# An antibody Fv against an actinomycete acetyltransferase

The target is an acetyltransferase from Actinomycetes, and the sequence used may cover just one domain. The site is a stretch of β-strands and a connecting loop, mixing acidic and aromatic side chains, with a helical region alongside.

Target sequence: MTQDDTTWRLMREDVLLGTITVEDTDFPWMYGRFTAEPAFAEVKPWFDAVRETMAAEVYDQRFDAAYAPIARTLTLVSPSGPVADFLLHIDGTTAWFR

Starting Fv: VH: EVQLVESGGGLVQPGGSLRLSCAASGFTSKNLSIHWVRQAPGKGLEWVAVVISRINFTNYADSVKGRFTISADTSKNTAYLQMNSLRAEDTAVYYCSRTSSDGGAGFHYWGQGTLVTVSS VL: DIQMTQSPSSLSASVGDRVTITCRASQDIYDELAWYQQKPGKAPKLLIYSATTLQSGVPSRFSGSRSGTDFTLTISSLQPEDFATYYCQQDYDKGFRATFGQGTKVEIK

Predicted complex (target, then binder):
């Protein structure tokens, strides 16, 4: 029962892309372990592109453009239901979001 | 019960180096997320650097990039700010600060500050 | 970088006055803004987070509001202990940078 209280799901429509087990909170950020499903491979390049803007220290319109496919097409589902807005990063088995 | 304590401030000549420490206690999270904020005499607050141990992330203000290095030792619950190539304009009180794990956004916790004076 | 433009830089007011301090963000930061009070020789103290949420232990005469990218700290009835410098700070930045406004010094007449 309590296991689902920390589990968030990343979805593309009805397809599960992966799960996030939240391990730490530093408001407004949540930090956790990401477990990818096979379908995640199709969207992984979007998360990688966002990471490239972070590595280039580009936190402006280029970041927003790289993030747009994630924001437009993916849904983050909390233990209590879908969230309206989110900023999600995924790097291997680590996720952090707000 | 949560506490942040800075140490390592002092007088240093231009071009010199100094290492500040921020010892954290009373936190239950494994993530050591520490910001450094400085305040020059008679001036406002200036954000300097951040370390977030859970994601191995660091970032710096443009004014210190390339000269300062922030790091974390989670086994000691301590963050460090290594300051190299110090300039007169780096003279300030240096605070470490942190957000809350359960009390909402914002810097809920601040240390007392440690004074760094860069003067010949 | 997200720039926070704070005004006024200083003001003088009498005990009992209503005081307002404003910050403008250079881009949309939603409600990701905090207000701090700092007295001479002390570390800053969190007053308000998430633009409008009063931190525990802060007197109810302090309040925060948001209209788009404009944020306001209000002290409804200024008290002698409110002599301090006030700072806004954004925590929206995607690189975890915490940009502060330049500060507003409040002096009691």
């Amino acid at each position: 029962m309590t296991q689902d209280d920390t589990t968030w799901r990343l979805m593309r429509e009805d397809v599960l892309l992966g799960t996030i087990t939240v391990e730490d909170t530093d408001f407004p950020w949540m930090y956790g372990r990401f477990t990818a499903e096979p379908a995640f491979a199709e969207v992984k390049p979007w998360f990688d592109a966002v990471r490239e803007t972070m590595a280039a220290e580009v936190y402006d319109q280029r970041f927003d453009a790289a993030y747009a496919p994630i924001a437009r097409t993916l849904t983050l589902v909390s233990p209590s239901g879908p969230v309206a807005d989110f900023l999600l990063h995924i790097d291997g088995t680590t996720a952090w979001f707000r | 019960e949560v506490q942040l304590v800075e140490s390592g401030g002092g007088l240093v000549q231009p071009g010199g180096s100094l290492r500040l420490s921020c010892a954290a206690s009373g936190f239950t999270s494994k993530n050591l997320s520490i910001h450094w904020v400085r305040q020059a005499p008679g001036k406002g607050l200036e954000w300097v650097a951040v370390v977030i141990s859970r994601i191995n992330f660091t970032n710096y203000a443009d004014s210190v990039k390339g000269r300062f290095t922030i790091s974390a030792d989670t086994s000691k619950n301590t963050a460090y700010l290594q300051m190299n190539s110090l300039r007169a304009e780096d003279t300030a009180v240096y605070y470490c600060s942190r957000t809350s794990s359960d009390g909402g956004a914002g810097f809920h916790y601040w240390g007392q500050g440690t004074l760094v004076t860069v003067s010949s | 970088d997200i720039q926070m433009t704070q005004s006024p830089s200083s003001l003088s007011a009498s005990v009992g006055d209503r005081v307002t301090i404003t910050c403008r963000a250079s881009q949309d930061i939603y409600d990701e803004l905090a207000w701090y009070q700092q007295k001479p020789g002390k570390a800053p103290k969190l007053l308000i987070y998430s633009a409008t949420t009063l931190q525990s232990g802060v007197p109810s005469r302090f309040s925060g509001s948001r209209s788009g990218t404009d944020f306001t700290l209000t002290i409804s009835s200024l008290q002698p202990e409110d002599f301090a410098t006030y700072y806004c700070q954004q925590d929206y930045d995607k690189g975890f940078r915490a940009t502060f406004g330049q500060g507003t010094k409040v002096e009691i007449k």

Numbering is sequential along each chain and follows no antibody scheme. Binder residues are marked VH or VL, and unmarked residues belong to the target. All structures and binding outcomes here are computed, and none has been tested experimentally. Each variant is built on the running best and compared with it.

## 1. VH Arg54His/VH Phe57Pro/VL Glu32Asp

In CDR-H2, VH Arg54 forms salt bridges with Glu23 and Asp24 and rests on Tyr31, while VH Phe57 lies against Met54. In CDR-L1, VL Glu32 pairs with the target's Arg98. Predicted binding for this variant shows a large loss relative to the running best.

The Fv no longer docks convincingly. Histidine lacks arginine's reach and reliable charge, proline constrains the backbone, and aspartate is shorter than glutamate, so any of them could be responsible.

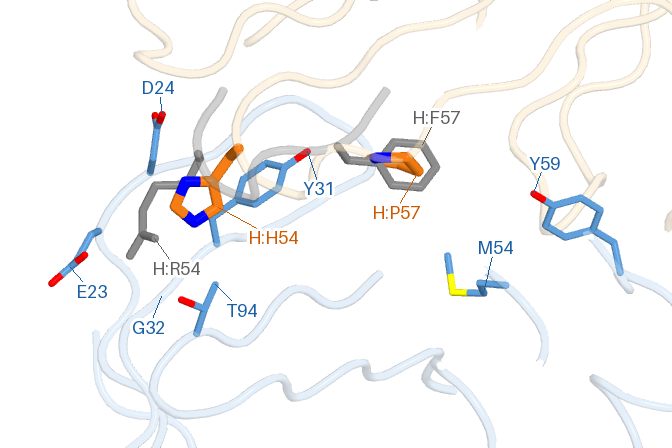
VH Arg54His and VH Phe57Pro near Glu23, Asp24, Tyr31 and Met54, with old side chains gray, new ones orange and target residues blue. Throughout, dashed lines are the polar contacts of just the one model drawn; the description keeps to bonds found in a majority of the models.

## 2. VH Gly103Pro

VH Gly103, in CDR-H3, has no consistent contact with the target. Taken alone, VH Gly103Pro is predicted to bind more tightly than the running best, and it is carried forward.

The proline sits against Phe27 in the target's loop. Proline rings pack well on aromatic faces, and this one may also stiffen a glycine-rich CDR.

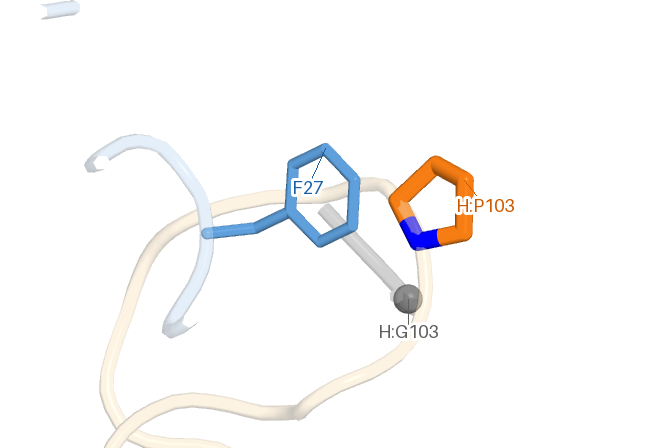
VH Gly103Pro beside Phe27, with the old binder laid onto the new pose.

## 3. VH Ser101Thr/VL Asp93Asn/VL Arg97His

VH Ser101 grazes Thr25 and Phe27. In CDR-L3, VL Asp93 brushes Tyr59 and VL Arg97 packs against it. The binder with these mutations underperforms the running best in the prediction.

The threonine stays peripheral, and neither new VL residue holds on to Tyr59. A salt bridge from VL Lys94 to Asp64 appears, but the lost packing on Tyr59 plausibly matters more.

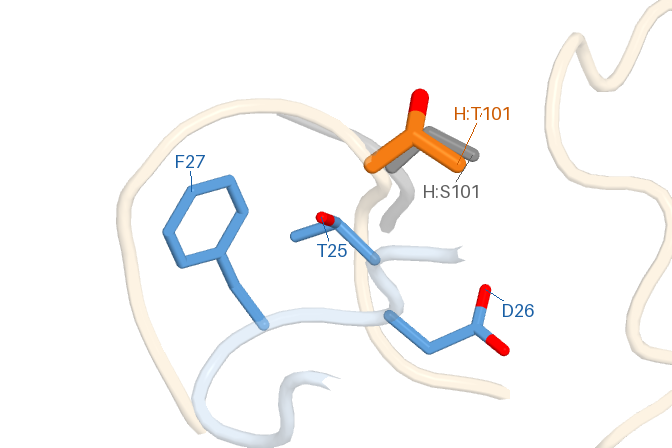
VH Ser101Thr beside Thr25, Asp26 and Phe27.

## 4. VH Ile52Thr/VH Pro103Gly/VH His108Phe

VH Ile52 rests on Tyr31 and VH Pro103 on Phe27, while VH His108 makes no lasting contact. Here the computed result is a loss in binding relative to the running best.

The threonine still meets Tyr31 and the phenylalanine stays out of the interface, but the restored glycine only skims Phe27. Asp26 loses hydrogen bonds from VH Ser33 and VH Thr99 and gains one from VH Asn31. Removing the proline is the likeliest cause, given variant 2.

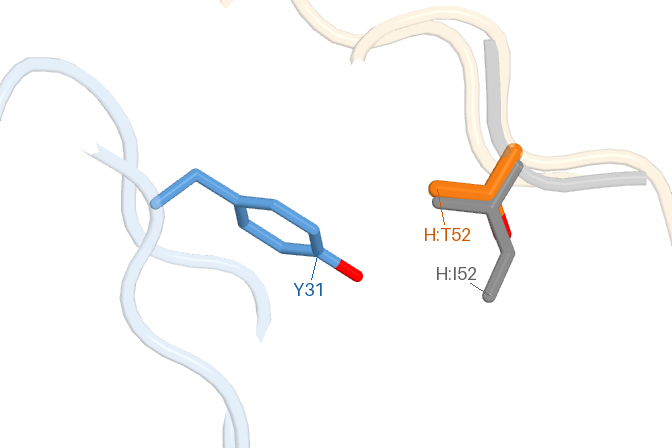
VH Ile52Thr against Tyr31.

## 5. VH Ile55His/VH Phe57Trp/VL Arg97Gly

VH Ile55 packs against Tyr31 and Trp96, VH Phe57 against Met54, and VL Arg97 against Tyr59. This variant is expected to bind much less tightly than the running best.

No reliable binding mode emerges. A polar ring on an aromatic patch, extra bulk beside Met54 and a missing side chain at Tyr59 could each hurt, and their effects cannot be separated.

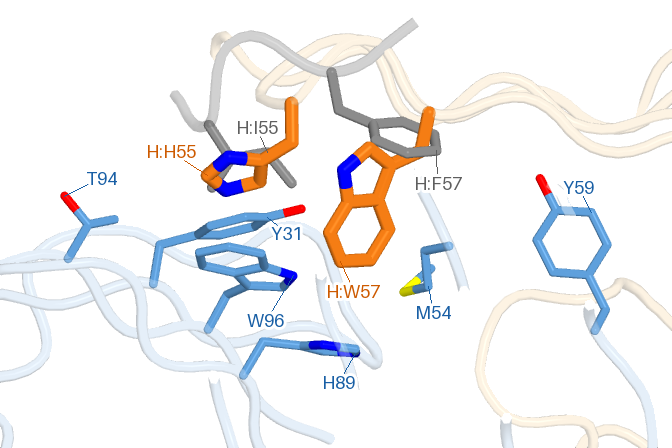
VH Ile55His and VH Phe57Trp near Tyr31, Met54 and Trp96.

## 6. VL Asp91Gly

VL Asp91, in CDR-L3, hydrogen-bonds through its backbone to the target's Arg98. In the model, the glycine variant falls short of the running best.

Glycine keeps only a glancing contact with Arg98. The salt bridge from VH Arg54 to Asp24 also goes, as does the bond from VH Thr99 to the Phe27 backbone. The aspartate probably offers Arg98 a complementary charge and helps seat the whole Fv.

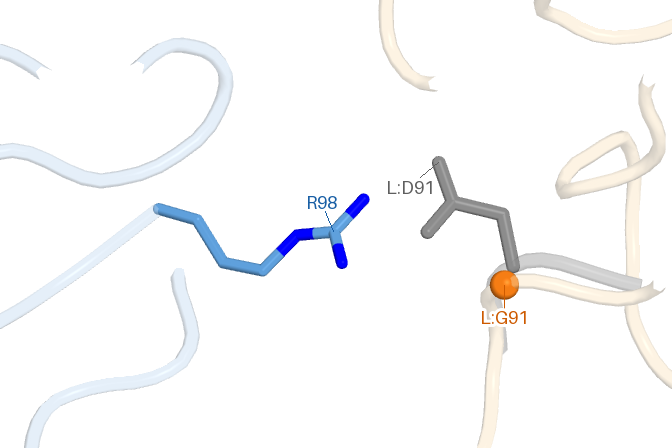
VL Asp91Gly beside the target's Arg98.

## 7. VH Arg54Lys/VH Thr99Lys/VH Pro103Met

VH Arg54 bridges Glu23 and Asp24 and lies on Tyr31. VH Thr99 hydrogen-bonds to Asp26 and the Phe27 backbone, and VH Pro103 covers the Phe27 side chain. The prediction is a large loss of binding against the running best.

VH Lys54 keeps Glu23 and Tyr31 but drops Asp24, perhaps because an amine cannot span carboxylates as a guanidinium can. VH Lys99 and VH Met103 merely brush Phe27, and VL Lys94 leaves Tyr59. New packing on Tyr31 and Thr94 evidently does not compensate.

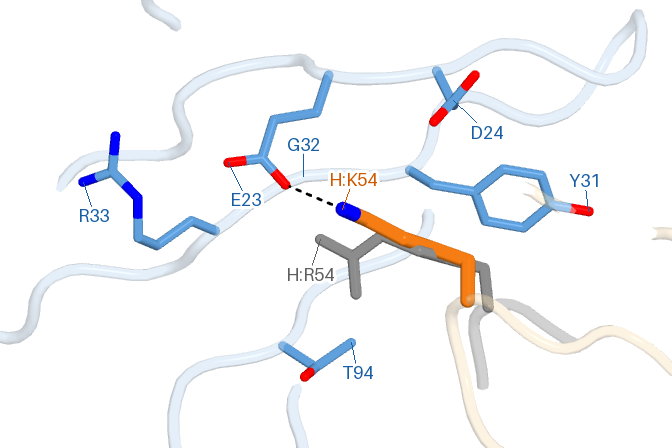
VH Arg54Lys near Glu23, Asp24 and Tyr31.

## 8. VH Ser29Gly/VH Asp102Glu/VL Glu32Gln

In the running best, VH Ser29 lightly touches Asp24 and Thr25, VH Asp102 grazes Phe27, and VL Glu32 forms a salt bridge with the target's Arg98. This variant is predicted to bind more tightly, and all three mutations are carried forward.

Each new residue makes only marginal contact, so the VL Glu32 salt bridge is given up. Asp26 trades its bonds to VH Ser33 and VH Thr99 for one to VH Asn31, as it also does in variant 4. The contacts do not explain the gain, and no single mutation can be credited.

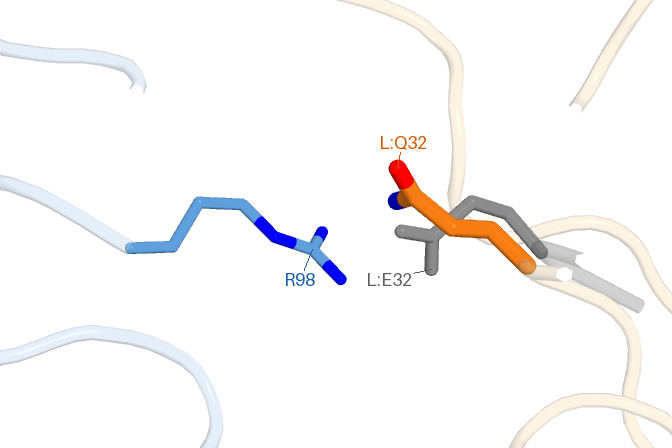
VL Glu32Gln beside the target's Arg98.

## 9. VL Lys94Val

VL Lys94, in CDR-L3, lies against Tyr59, Phe63 and Leu87. The binder with valine here badly underperforms the running best in the prediction.

Valine keeps those neighbors and adds Met54, so the contacts alone do not account for the drop. Lysine may suit the spot because its flexible chain can line a hydrophobic patch while its charge stays near Asp64, an intermittent partner.

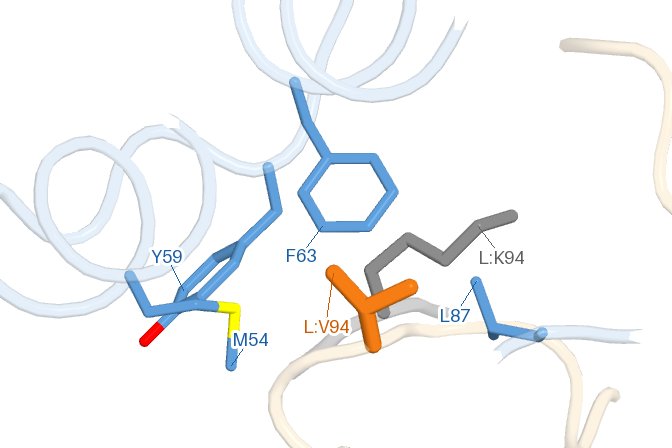
VL Lys94Val among Met54, Tyr59, Phe63 and Leu87.

## 10. VH Thr99Leu/VH Gly104Ile/VL Lys94Trp

VH Thr99 now hydrogen-bonds to the backbone of Asp26 and Phe27, VH Gly104 skims Phe27 and Pro28, and VL Lys94 rests on Tyr59, Phe63 and Leu87. The computed outcome is a large loss in binding relative to the running best.

Leucine packs on Asp26 but has no hydroxyl for those bonds, and isoleucine only grazes Phe27. Tryptophan keeps Phe63 and Leu87 but misses Tyr59. VH Ser33 regains Asp26, while VL Asp91 loses a salt bridge to the target's Arg98. The damage may well be shared.

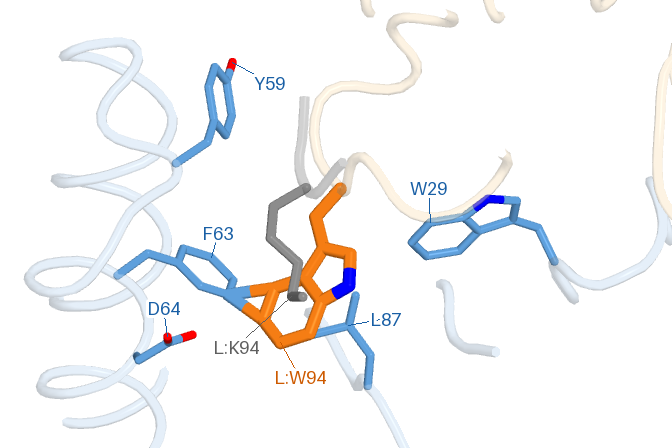
VL Lys94Trp near Tyr59, Phe63 and Leu87.

## 11. VH Gly104Glu

VH Gly104 follows the CDR-H3 proline and makes light contact with Phe27 and Pro28. Taken alone, this mutation is expected to weaken binding greatly compared with the running best.

Glutamate hardly reaches Phe27, and VH Thr99 loses its bond to the Asp26 backbone. New contacts form from VH Ala105 to Phe27, VL Gln32 to the target's Arg98, and VL Lys94 to Asp64. Since the variant with isoleucine here also fares badly, I suspect the loop needs glycine's small size or backbone freedom.

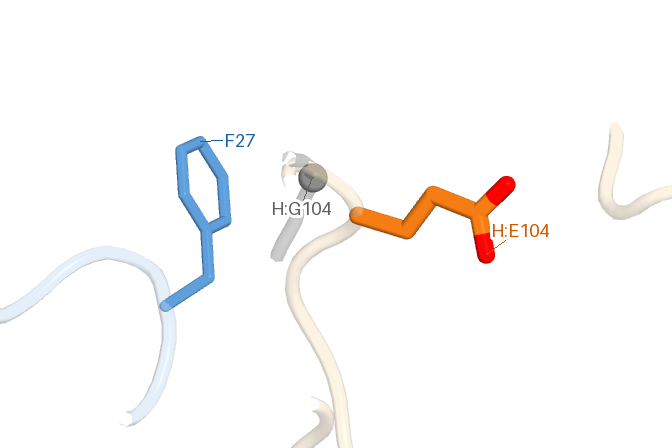
VH Gly104Glu beside Phe27.

## 12. VL Gly95Ser

VL Gly95, in CDR-L3, just touches Tyr59. The serine variant is modelled as a weaker binder than the running best.

Serine packs on Tyr59, but VL Lys94 comes away from Tyr59 and Leu87, and VH Phe57 from Met54. Even a small side chain here seems to displace more useful packing.

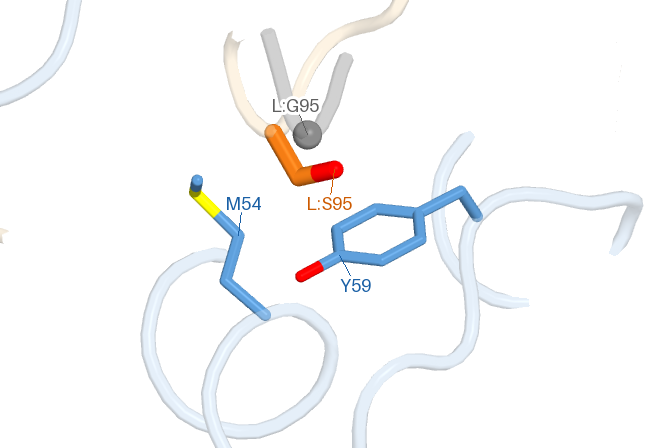
VL Gly95Ser near Met54 and Tyr59.

## 13. VH Phe57Ile

VH Phe57 rests on the helical residue Met54. With isoleucine in its place, predicted binding shows a loss relative to the running best.

Isoleucine only brushes Met54 and Trp96. Methionine packs well against aromatic rings, and the shorter, branched side chain probably cannot offer the same surface.

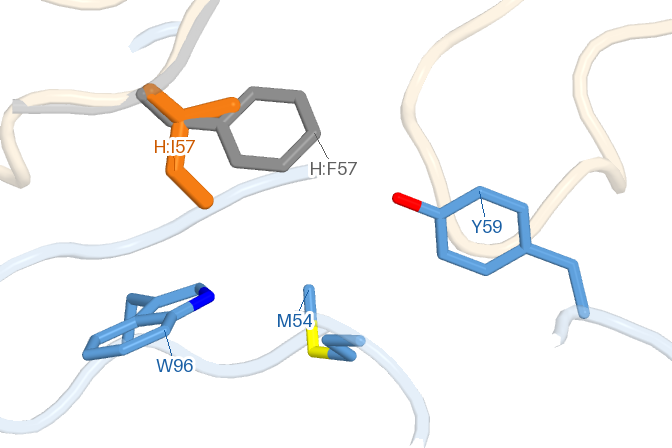
VH Phe57Ile near Met54 and Trp96.

## 14. VH Asn31Ser/VH Ser101Arg/VL Phe96Leu

VH Asn31, in CDR-H1, packs on Asp24, bonds to it through its backbone, and also hydrogen-bonds to Asp26. The VH Ser101 backbone bonds to Thr25, and VL Phe96 lies against Trp29. This variant is predicted to bind far less tightly than the running best.

VH Ser31 bonds to Asp24, leaving Asp26 to VH Ser33. VH Arg101 bonds to the Thr25 backbone and forms a salt bridge with Asp24, and VL Leu96 still meets Trp29. However, VH Arg54 loses Asp24 and the Gly32 backbone, and VH Thr99 loses the Asp26 backbone. The new arginine may compete with VH Arg54, though the other mutations could contribute.

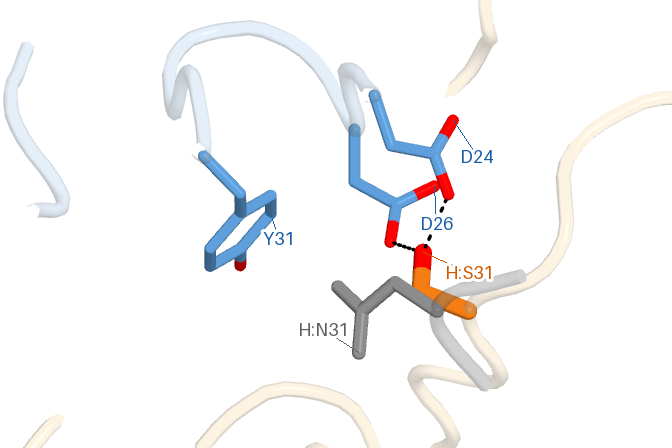
VH Asn31Ser near Asp24, Asp26 and Tyr31.

## 15. VH Asn31Asp/VH Ser33Trp/VH Phe57Tyr

VH Asn31 engages Asp24 and Asp26, VH Ser33 sits at the edge of Asp26, and VH Phe57 covers Met54. In the prediction, this binder falls far behind the running best.

It finds no dependable pose. An added carboxylate would likely repel the target's aspartates, and tryptophan may crowd the loop. The tyrosine's effect cannot be judged separately.

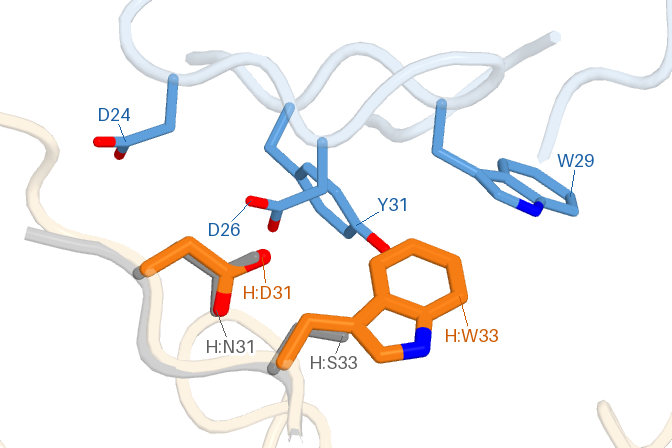
VH Asn31Asp and VH Ser33Trp near Asp24, Asp26 and Trp29, with the variant laid onto the earlier design's pose.

## What the target wants

The best design is variant 8, which carries VH Ser29Gly/VH Asp102Glu/VH Gly103Pro/VL Glu32Gln. It is predicted to bind far better than the starting Fv, with a confidently modelled interface.

Final Fv: VH: EVQLVESGGGLVQPGGSLRLSCAASGFTGKNLSIHWVRQAPGKGLEWVAVVISRINFTNYADSVKGRFTISADTSKNTAYLQMNSLRAEDTAVYYCSRTSSEPGAGFHYWGQGTLVTVSS VL: DIQMTQSPSSLSASVGDRVTITCRASQDIYDQLAWYQQKPGKAPKLLIYSATTLQSGVPSRFSGSRSGTDFTLTISSLQPEDFATYYCQQDYDKGFRATFGQGTKVEIK

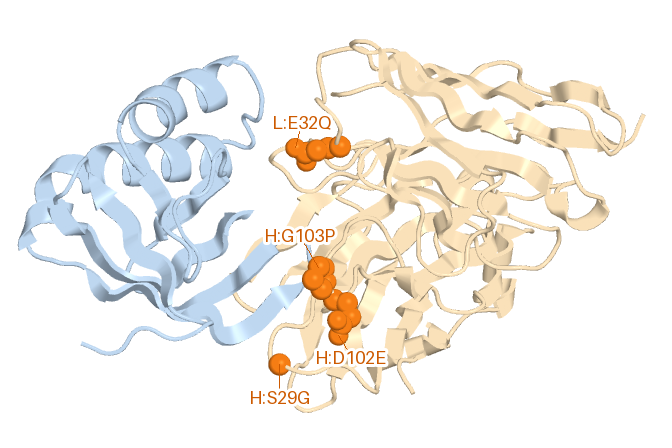
The final complex, with the target pale blue, the binder pale orange and side chains that differ from the start as orange spheres.

Along the acidic strand of Glu23, Asp24 and Asp26, the predictions favor cations and hydrogen-bond donors: VH Arg54, VH Asn31 and VH Arg98. The adjoining backbone is held by VH Thr99, VH Ser100 and VH Ser101. Elsewhere, VL Asp91 complements the target's Arg98, and the framework residue VH Lys65 pairs with Glu57.

The nonpolar surfaces are best served by close-fitting partners: VH Pro103 on Phe27, VH Phe57 on Met54, VH Ile52 and VH Ile55 on Tyr31, and VL Phe96 on Trp29. Around Tyr59, the models favor the long, basic VL Lys94 and VL Arg97. Support is firmest for VH Pro103, VH Phe57, VL Asp91 and VL Lys94, where single mutations isolate the effect.

The predictions argue against adding side chains at VH Gly104 or VL Gly95, making VL Lys94 hydrophobic and, more tentatively, placing an acid against Asp24 and Asp26. They also disfavor gaining a new contact at the cost of established ones.